Student: The target is a bacterial cytochrome c. Where does the minibinder sit?

Tutor: Across several helices and nearby loops, on a mix of hydrophobic and charged residues. All structures and outcomes here are computed, and none is measured.

Student: The target sequence is: MMKTLTKIAIAAAAVSITATAMAQPKPENFVKQRQSALALIGWYFGPMGAVAKGEQPFNKDDAVRRTSNLVALSKMPWEGFVAGTDNVGNTKALPAIWTNAAKFKDAGTKMEVEIAKLAQLANAGDADGFKKQFGVVGGTCKACHDDFRKQ

The starting binder is: QLLTESETAQGGAEFFMDMVSDEAKKGKLSPESAELYEMGKALVAEKDPEKKAQLAREFIAAFADWFL

The first round replaces binder Leu68, which contacts target Leu38, Phe81, Ala93 and Arg149 and makes backbone hydrogen bonds to Arg34 and Thr91. Is Leu68Asp predicted to bind more strongly or more weakly?

Tutor: More weakly, with no reliable pose. Burying a carboxylate among hydrophobic residues is probably costly. The start remains the running best.

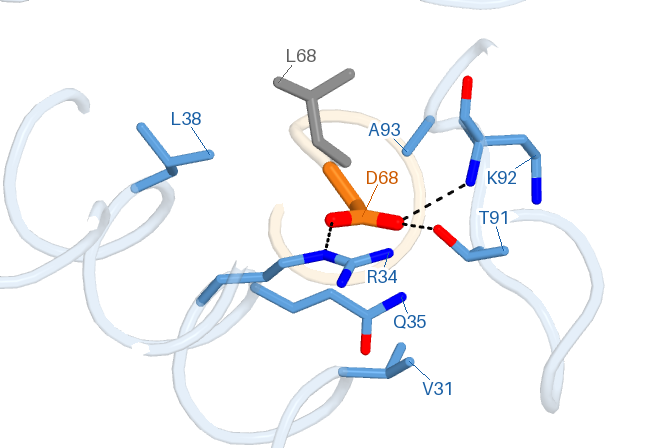
Leu68Asp near target Arg34, Leu38 and Thr91, with the old side chain gray, the new one orange and target residues blue. Throughout, dashed lines are the polar contacts of just the one model drawn; only those that persist from model to model count as bonds in the text.

Student: Binder Phe67 touches target Gln35, Leu38, Ala39 and His145. Does Phe67Tyr help, hurt or do neither?

Tutor: It is predicted to hurt. The binder's placement becomes uncertain, perhaps because the added hydroxyl has no room.

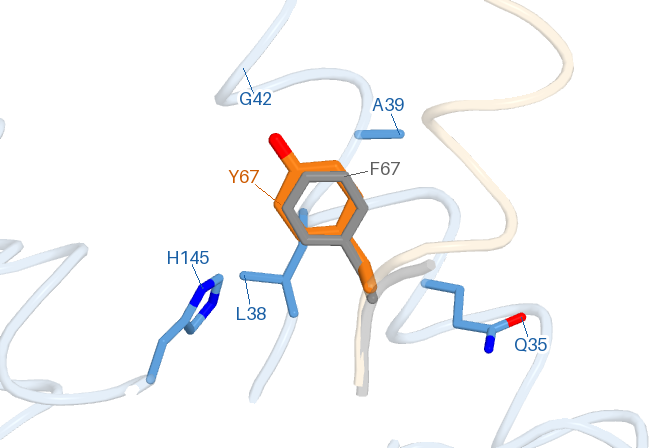
Phe67Tyr near target Gln35, Leu38 and His145.

Student: Binder Ser30, in a loop, only grazes target Gln151. Would Ser30Asp impair recognition?

Tutor: No, predicted recognition improves. Asp30 forms a salt bridge with target Arg149 and rests against Gln151, while binder Ser33 gains a hydrogen bond to Arg149. Charge pairing probably secures this loop. This becomes the running best.

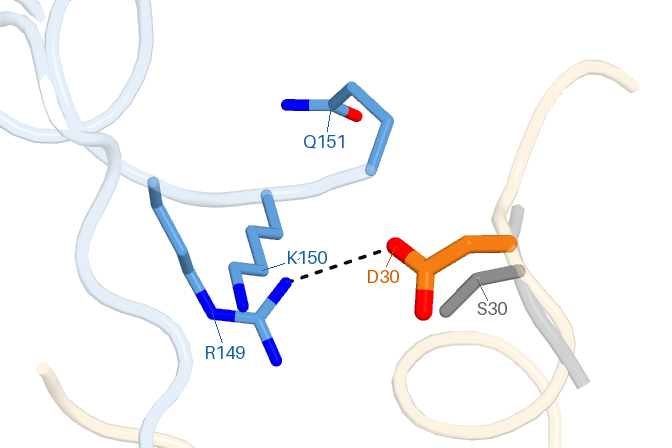
Ser30Asp near target Arg149 and Gln151.

Student: Next come Met19Arg, Glu32Gly, Ile60Ala and Phe67Leu. On the target, the methionine touches Cys141, Lys142 and His145, the glutamate Lys92, the isoleucine Trp43, and the phenylalanine the Leu38 patch. Does this variant bind less well?

Tutor: Yes, far less well by prediction, and without a dependable pose. Lost hydrophobic packing and a helix-loosening glycine could both contribute, but no replacement can be singled out.

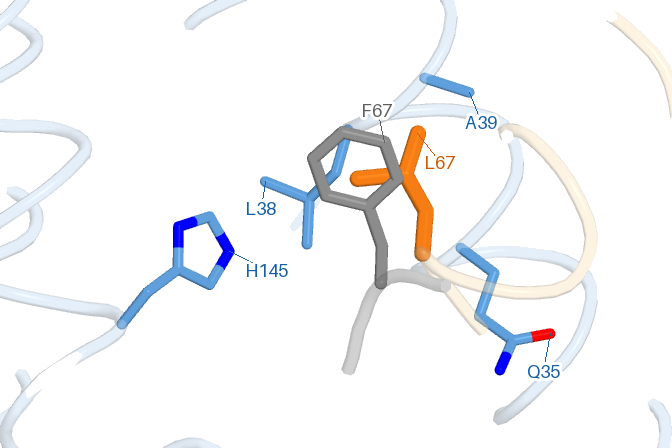
Phe67Leu near target Leu38 and Ala39, with the variant laid onto the earlier design's pose.

Student: Leu68Asp returns, now on the Asp30 design, where the leucine also reaches target His145. Stronger or weaker?

Tutor: Far weaker in the model, again with no settled pose. That hydrophobic pocket still seems to reject the charge.

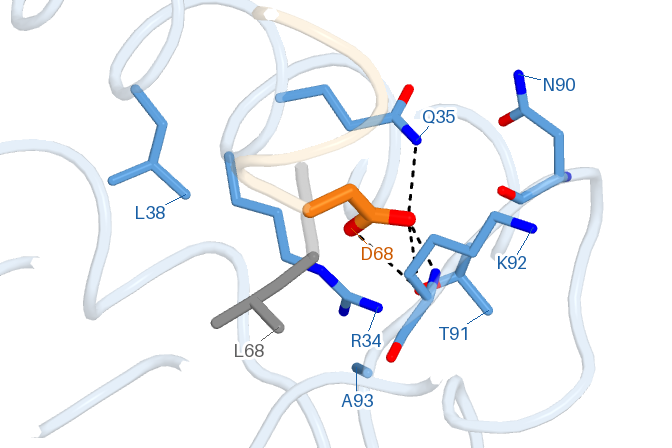
Leu68Asp near target Leu38, Thr91 and Ala93.

Student: Gly12, in the binder's first helix, skims target Gly42, Gly46 and Pro47. How does Gly12Met rate?

Tutor: It is predicted to help greatly, and is carried forward. Met12 lies against target Trp43, probably filling space that glycine leaves empty; methionine also favors a helix more. Binder Gln1 gains a backbone hydrogen bond to target Asp62.

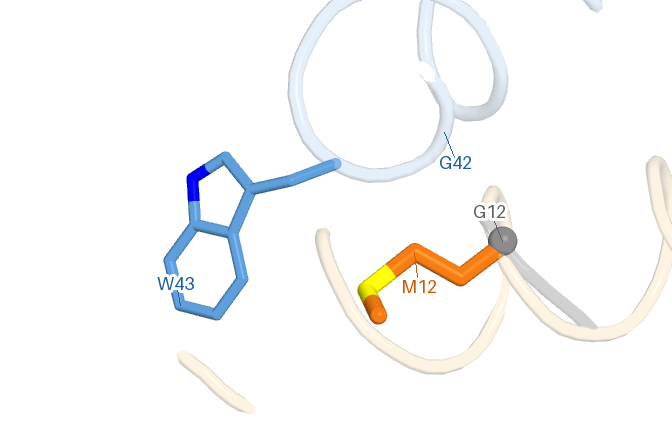
Gly12Met near target Gly42 and Trp43.

Student: Binder Leu2 brushes target Arg65, binder Asp30 and Ser33 hold target Arg149, and binder Asp65 bonds through its backbone to target Gln35. Would Leu2Phe, Asp30Glu, Ser33Ala and Asp65Leu together impair recognition?

Tutor: Yes, predicted recognition falls sharply. Phe2 meets target Arg65 and Glu30 pairs with target Lys92 and Arg149, but the hydrogen bonds from positions 33 and 65 disappear. Those losses may outweigh the gains.

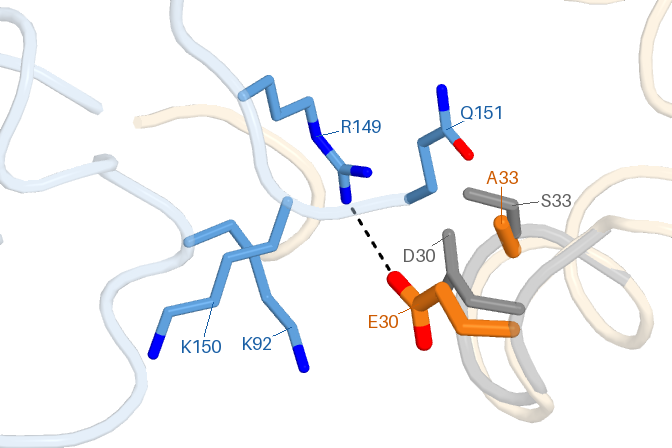
Asp30Glu and Ser33Ala near target Lys92 and Arg149.

Student: Consider Leu2Asp, Thr8Leu, Ala64Leu and Leu68Ala. The old residues respectively graze target Arg65, touch Trp43, skim Gln35 and Ala39, and fill the Phe81 pocket. Does the variant bind less well?

Tutor: Yes, the model says so. The pose shifts, Asp2 has no lasting contact, and both new leucines meet target Trp43. Ala68 touches only target Gln35, so the vacated pocket is one plausible cause.

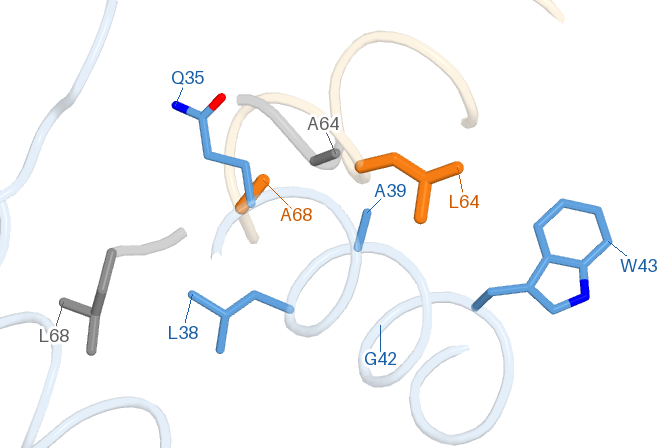
Leu68Ala and Ala64Leu near target Gln35 and Trp43, with the old binder laid onto the new pose.

Student: Now Thr8Ile, Glu23Ala, Phe67Gln and Leu68Ile. The threonine touches target Trp43, the glutamate sits near like-charged Asp146, and the other two flank Leu38. Stronger or weaker?

Tutor: Neither; predicted binding is about equal, so the running best stays. Ile8 adds target Pro47, Ala23 loses contact, and Gln67 and Ile68 keep the backbone hydrogen bonds. Isoleucine still reaches target Phe81, which may preserve the tail's hold.

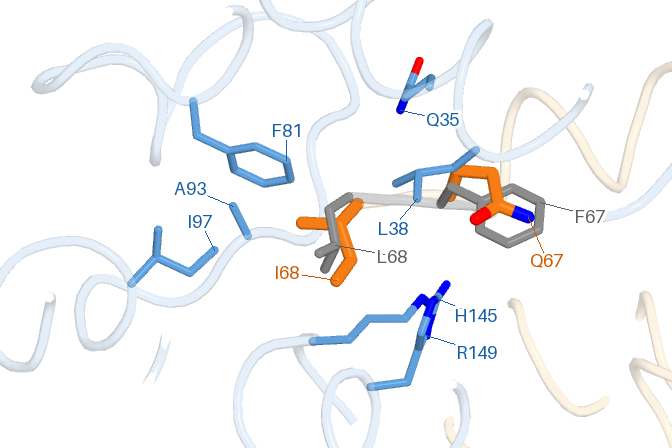
Leu68Ile and Phe67Gln near target Gln35, Phe81 and Arg149.

Student: Ala64, in the binder's third helix, lightly touches target Gln35 and Ala39. Is Ala64Leu alone helpful, harmful or neutral?

Tutor: Very harmful, by prediction. Leu64 presses on target Ala39 and Trp43, and binder Asp65 loses its backbone bond to target Gln35. The branched side chain may wedge this helix out of position.

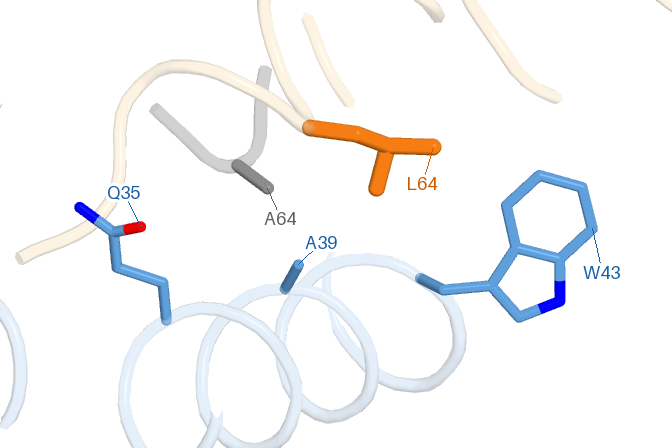
Ala64Leu near target Gln35, Ala39 and Trp43.

Student: Take Gln1Ser, Ala13Ser, Glu32Asp and Phe67Gln. The glutamine bonds to target Asp62, the alanine has no regular partner, the glutamate pairs with Lys92, and the phenylalanine covers Gln35, Leu38 and Ala39. Is recognition impaired?

Tutor: No, it is predicted to improve, and all four join the running best. Ser1 adds a backbone hydrogen bond to target Arg65, Ser13 stays free, Asp32 keeps the salt bridge, and Gln67 retains target Gln35 and Leu38. The added bond may help, but the credit cannot be divided.

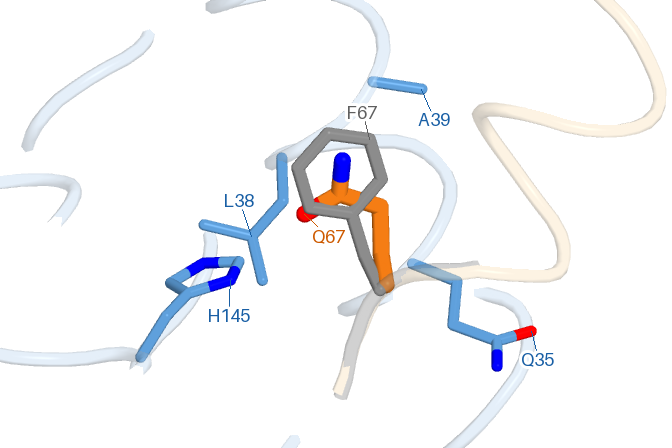
Phe67Gln near target Gln35 and Leu38.

Student: Ser33, in the binder's second helix, hydrogen-bonds to target Arg149. Does Ser33Phe bind less well?

Tutor: Yes, far less well in the model. The ring contacts target Lys92, Arg149 and Gln151, but Arg149 loses its polar links to binder positions 30, 33 and 66. Bulk here apparently disrupts the whole network.

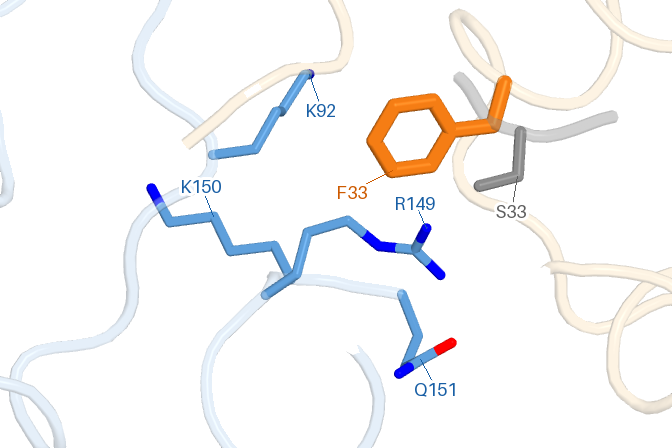
Ser33Phe near target Lys92, Arg149 and Gln151.

Student: Binder Asp65 hydrogen-bonds to target Asn90 and, through its backbone, Gln35. Is Asp65Ser stronger or weaker?

Tutor: Neither, by prediction, and it is not kept. Serine retains only the backbone bond, suggesting that this one matters more.

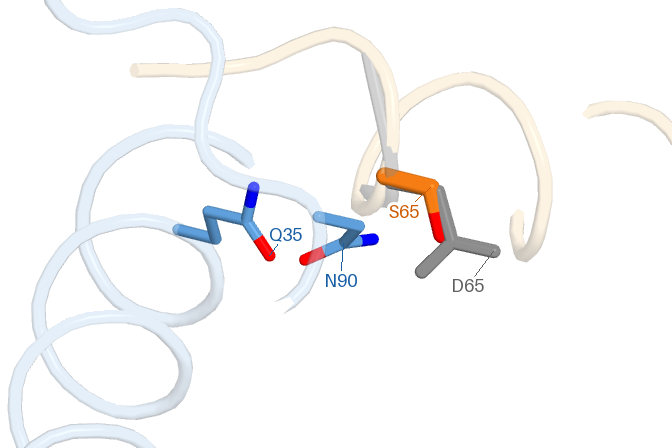
Asp65Ser near target Gln35 and Asn90.

Student: How do Gly11Glu, Glu23Gln, Asp32Val and Phe63Trp rate together? The old residues respectively skim target Gly46 and Pro47, pair with Lys142, pair with Lys92, and cover Ala39 and Gly42.

Tutor: They are predicted to hurt. Glu11 rests on target Pro47 and Trp63 bonds to the backbone of target Ala39, but both lysine salt bridges go, as does binder Asp65's backbone bond. That is probably a poor exchange.

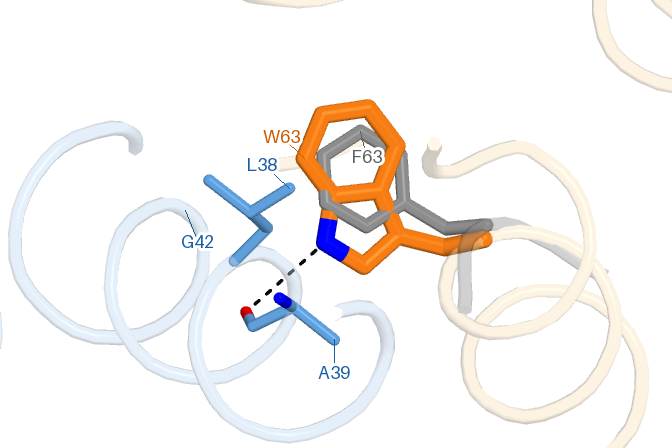
Phe63Trp near target Ala39 and Gly42.

Student: Would Ser1Gln, Leu3Phe, Thr8Ile and Met19Gln impair recognition? The serine bonds to target Asp62 and Arg65, the leucine touches Pro47 and Arg66, the threonine Trp43, and the methionine Cys141 and Lys142.

Tutor: Yes, predicted recognition suffers. Phe3 and Ile8 keep the same partners, but Gln1 loses its hydrogen bonds, and Gln19 trades packing on target Cys141 for backbone bonds to Gly138 and Lys142. Either change might be responsible.

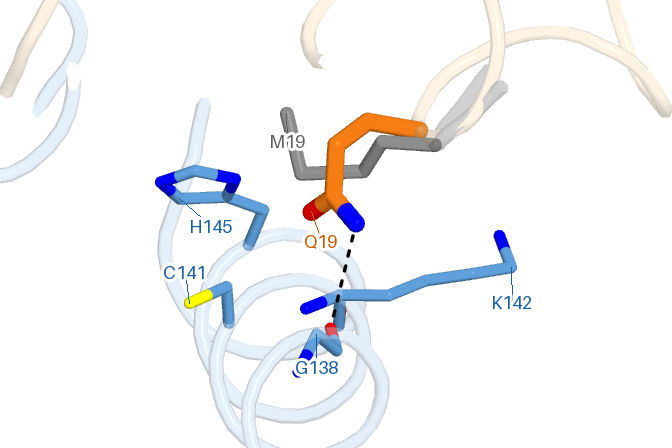
Met19Gln near target Gly138, Cys141 and Lys142.

Student: This round combines Thr8Ser, Glu14Arg, Phe15Met and Asp30Pro. The threonine touches target Trp43, the two acids pair with Lys53 and Arg149, and the ring meets Phe45, Gly46 and Cys141. Does it bind less well?

Tutor: Yes, according to the prediction. Ser8 keeps its contact and Met15 swaps target Cys141 for Gly42. Arg14 pairs with target Glu55 but sits near positive Lys53, and Pro30 gives up target Arg149 to binder Asp32. Poorer charge matching may contribute.

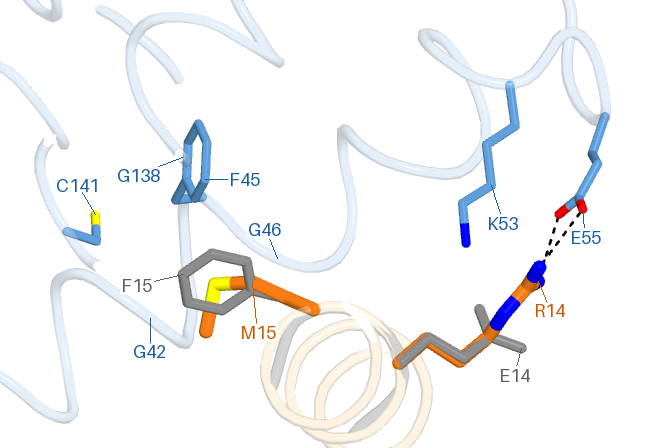
Phe15Met and Glu14Arg near target Phe45, Lys53 and Glu55.

Student: Binder Leu68 now nestles against target Leu38, Phe81 and Arg149. Is Leu68Met stronger or weaker?

Tutor: Neither; modelled binding is similar, so leucine stays. Methionine keeps the backbone bonds and adds target Ala93 and Phe148. The pocket seems to accept various sizeable hydrophobic side chains.

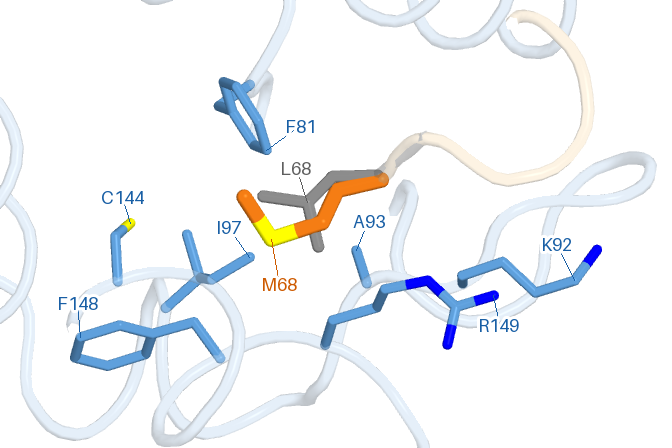
Leu68Met near target Phe81, Ala93 and Phe148.

Student: Binder Phe15 lies on target Phe45, Gly46 and Cys141. Does Phe15Ala help or hurt?

Tutor: It is predicted to be neutral, and is not carried forward. Ala15 keeps only target Gly46, while binder Met12 gains target Gly42. The contacts do not readily explain why losing the ring costs so little.

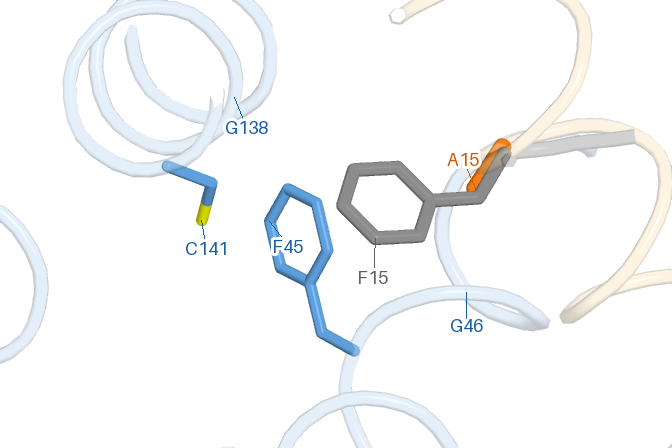
Phe15Ala near target Phe45, Gly46 and Cys141.

Student: Binder Ala64 still just brushes target Gln35 and Ala39. Would Ala64Glu impair recognition?

Tutor: No, predicted recognition holds steady, and alanine stays. Glu64 gains a salt bridge to target Lys32 and a hydrogen bond to Ser36, perhaps offset by bonds lost elsewhere to target Asp62 and Asn90. Unlike leucine, it avoids target Trp43 and spares binder Asp65's backbone bond.

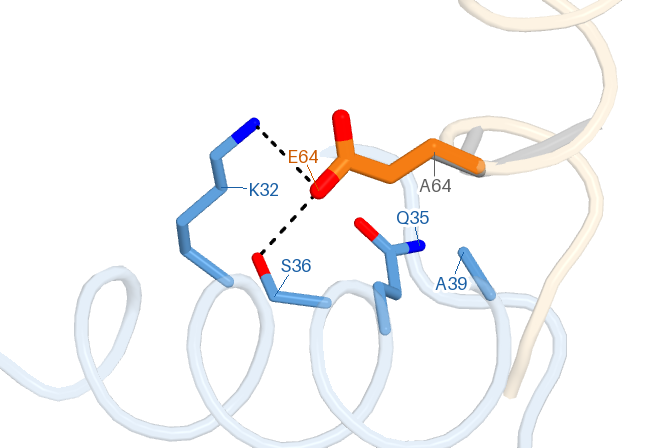
Ala64Glu near target Lys32, Gln35 and Ser36.

Student: Which design is best overall?

Tutor: The one from round eleven, carrying Gln1Ser, Gly12Met, Ala13Ser, Ser30Asp, Glu32Asp and Phe67Gln. It is predicted to bind far better than the start, with a confidently modelled interface.

Its sequence is: SLLTESETAQGMSEFFMDMVSDEAKKGKLDPDSAELYEMGKALVAEKDPEKKAQLAREFIAAFADWQL

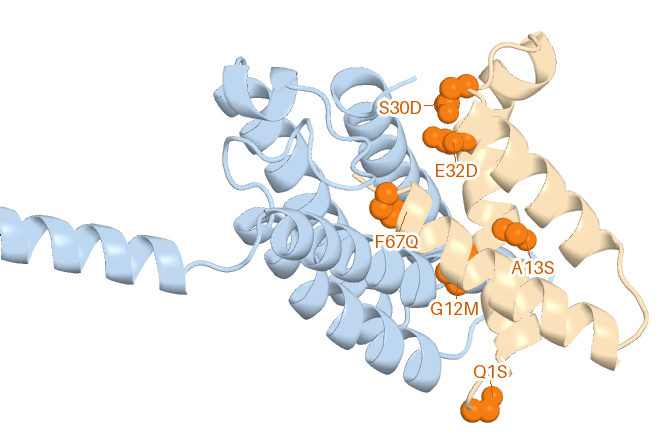
The final complex, with the target pale blue, the binder pale orange and side chains that differ from the start as orange spheres.

Student: What does this target want from a binder?

Tutor: The predictions favor methionine at binder position 12 against target Trp43, and a sizeable hydrophobic residue at 68, such as leucine or methionine, beside target Phe81. They favor binder Asp30 and a small, polar Ser33 around target Arg149, and backbone hydrogen bonds from the binder's tail to target Arg34, Gln35 and Thr91.

Binder positions 15 and 65 tolerate smaller residues, and 67 accepts phenylalanine or, alongside other replacements, glutamine. The predictions disfavor aspartate at 68, tyrosine at 67, phenylalanine at 33 and leucine at 64. Those last two suggest avoiding extra packing that comes at the expense of existing hydrogen bonds.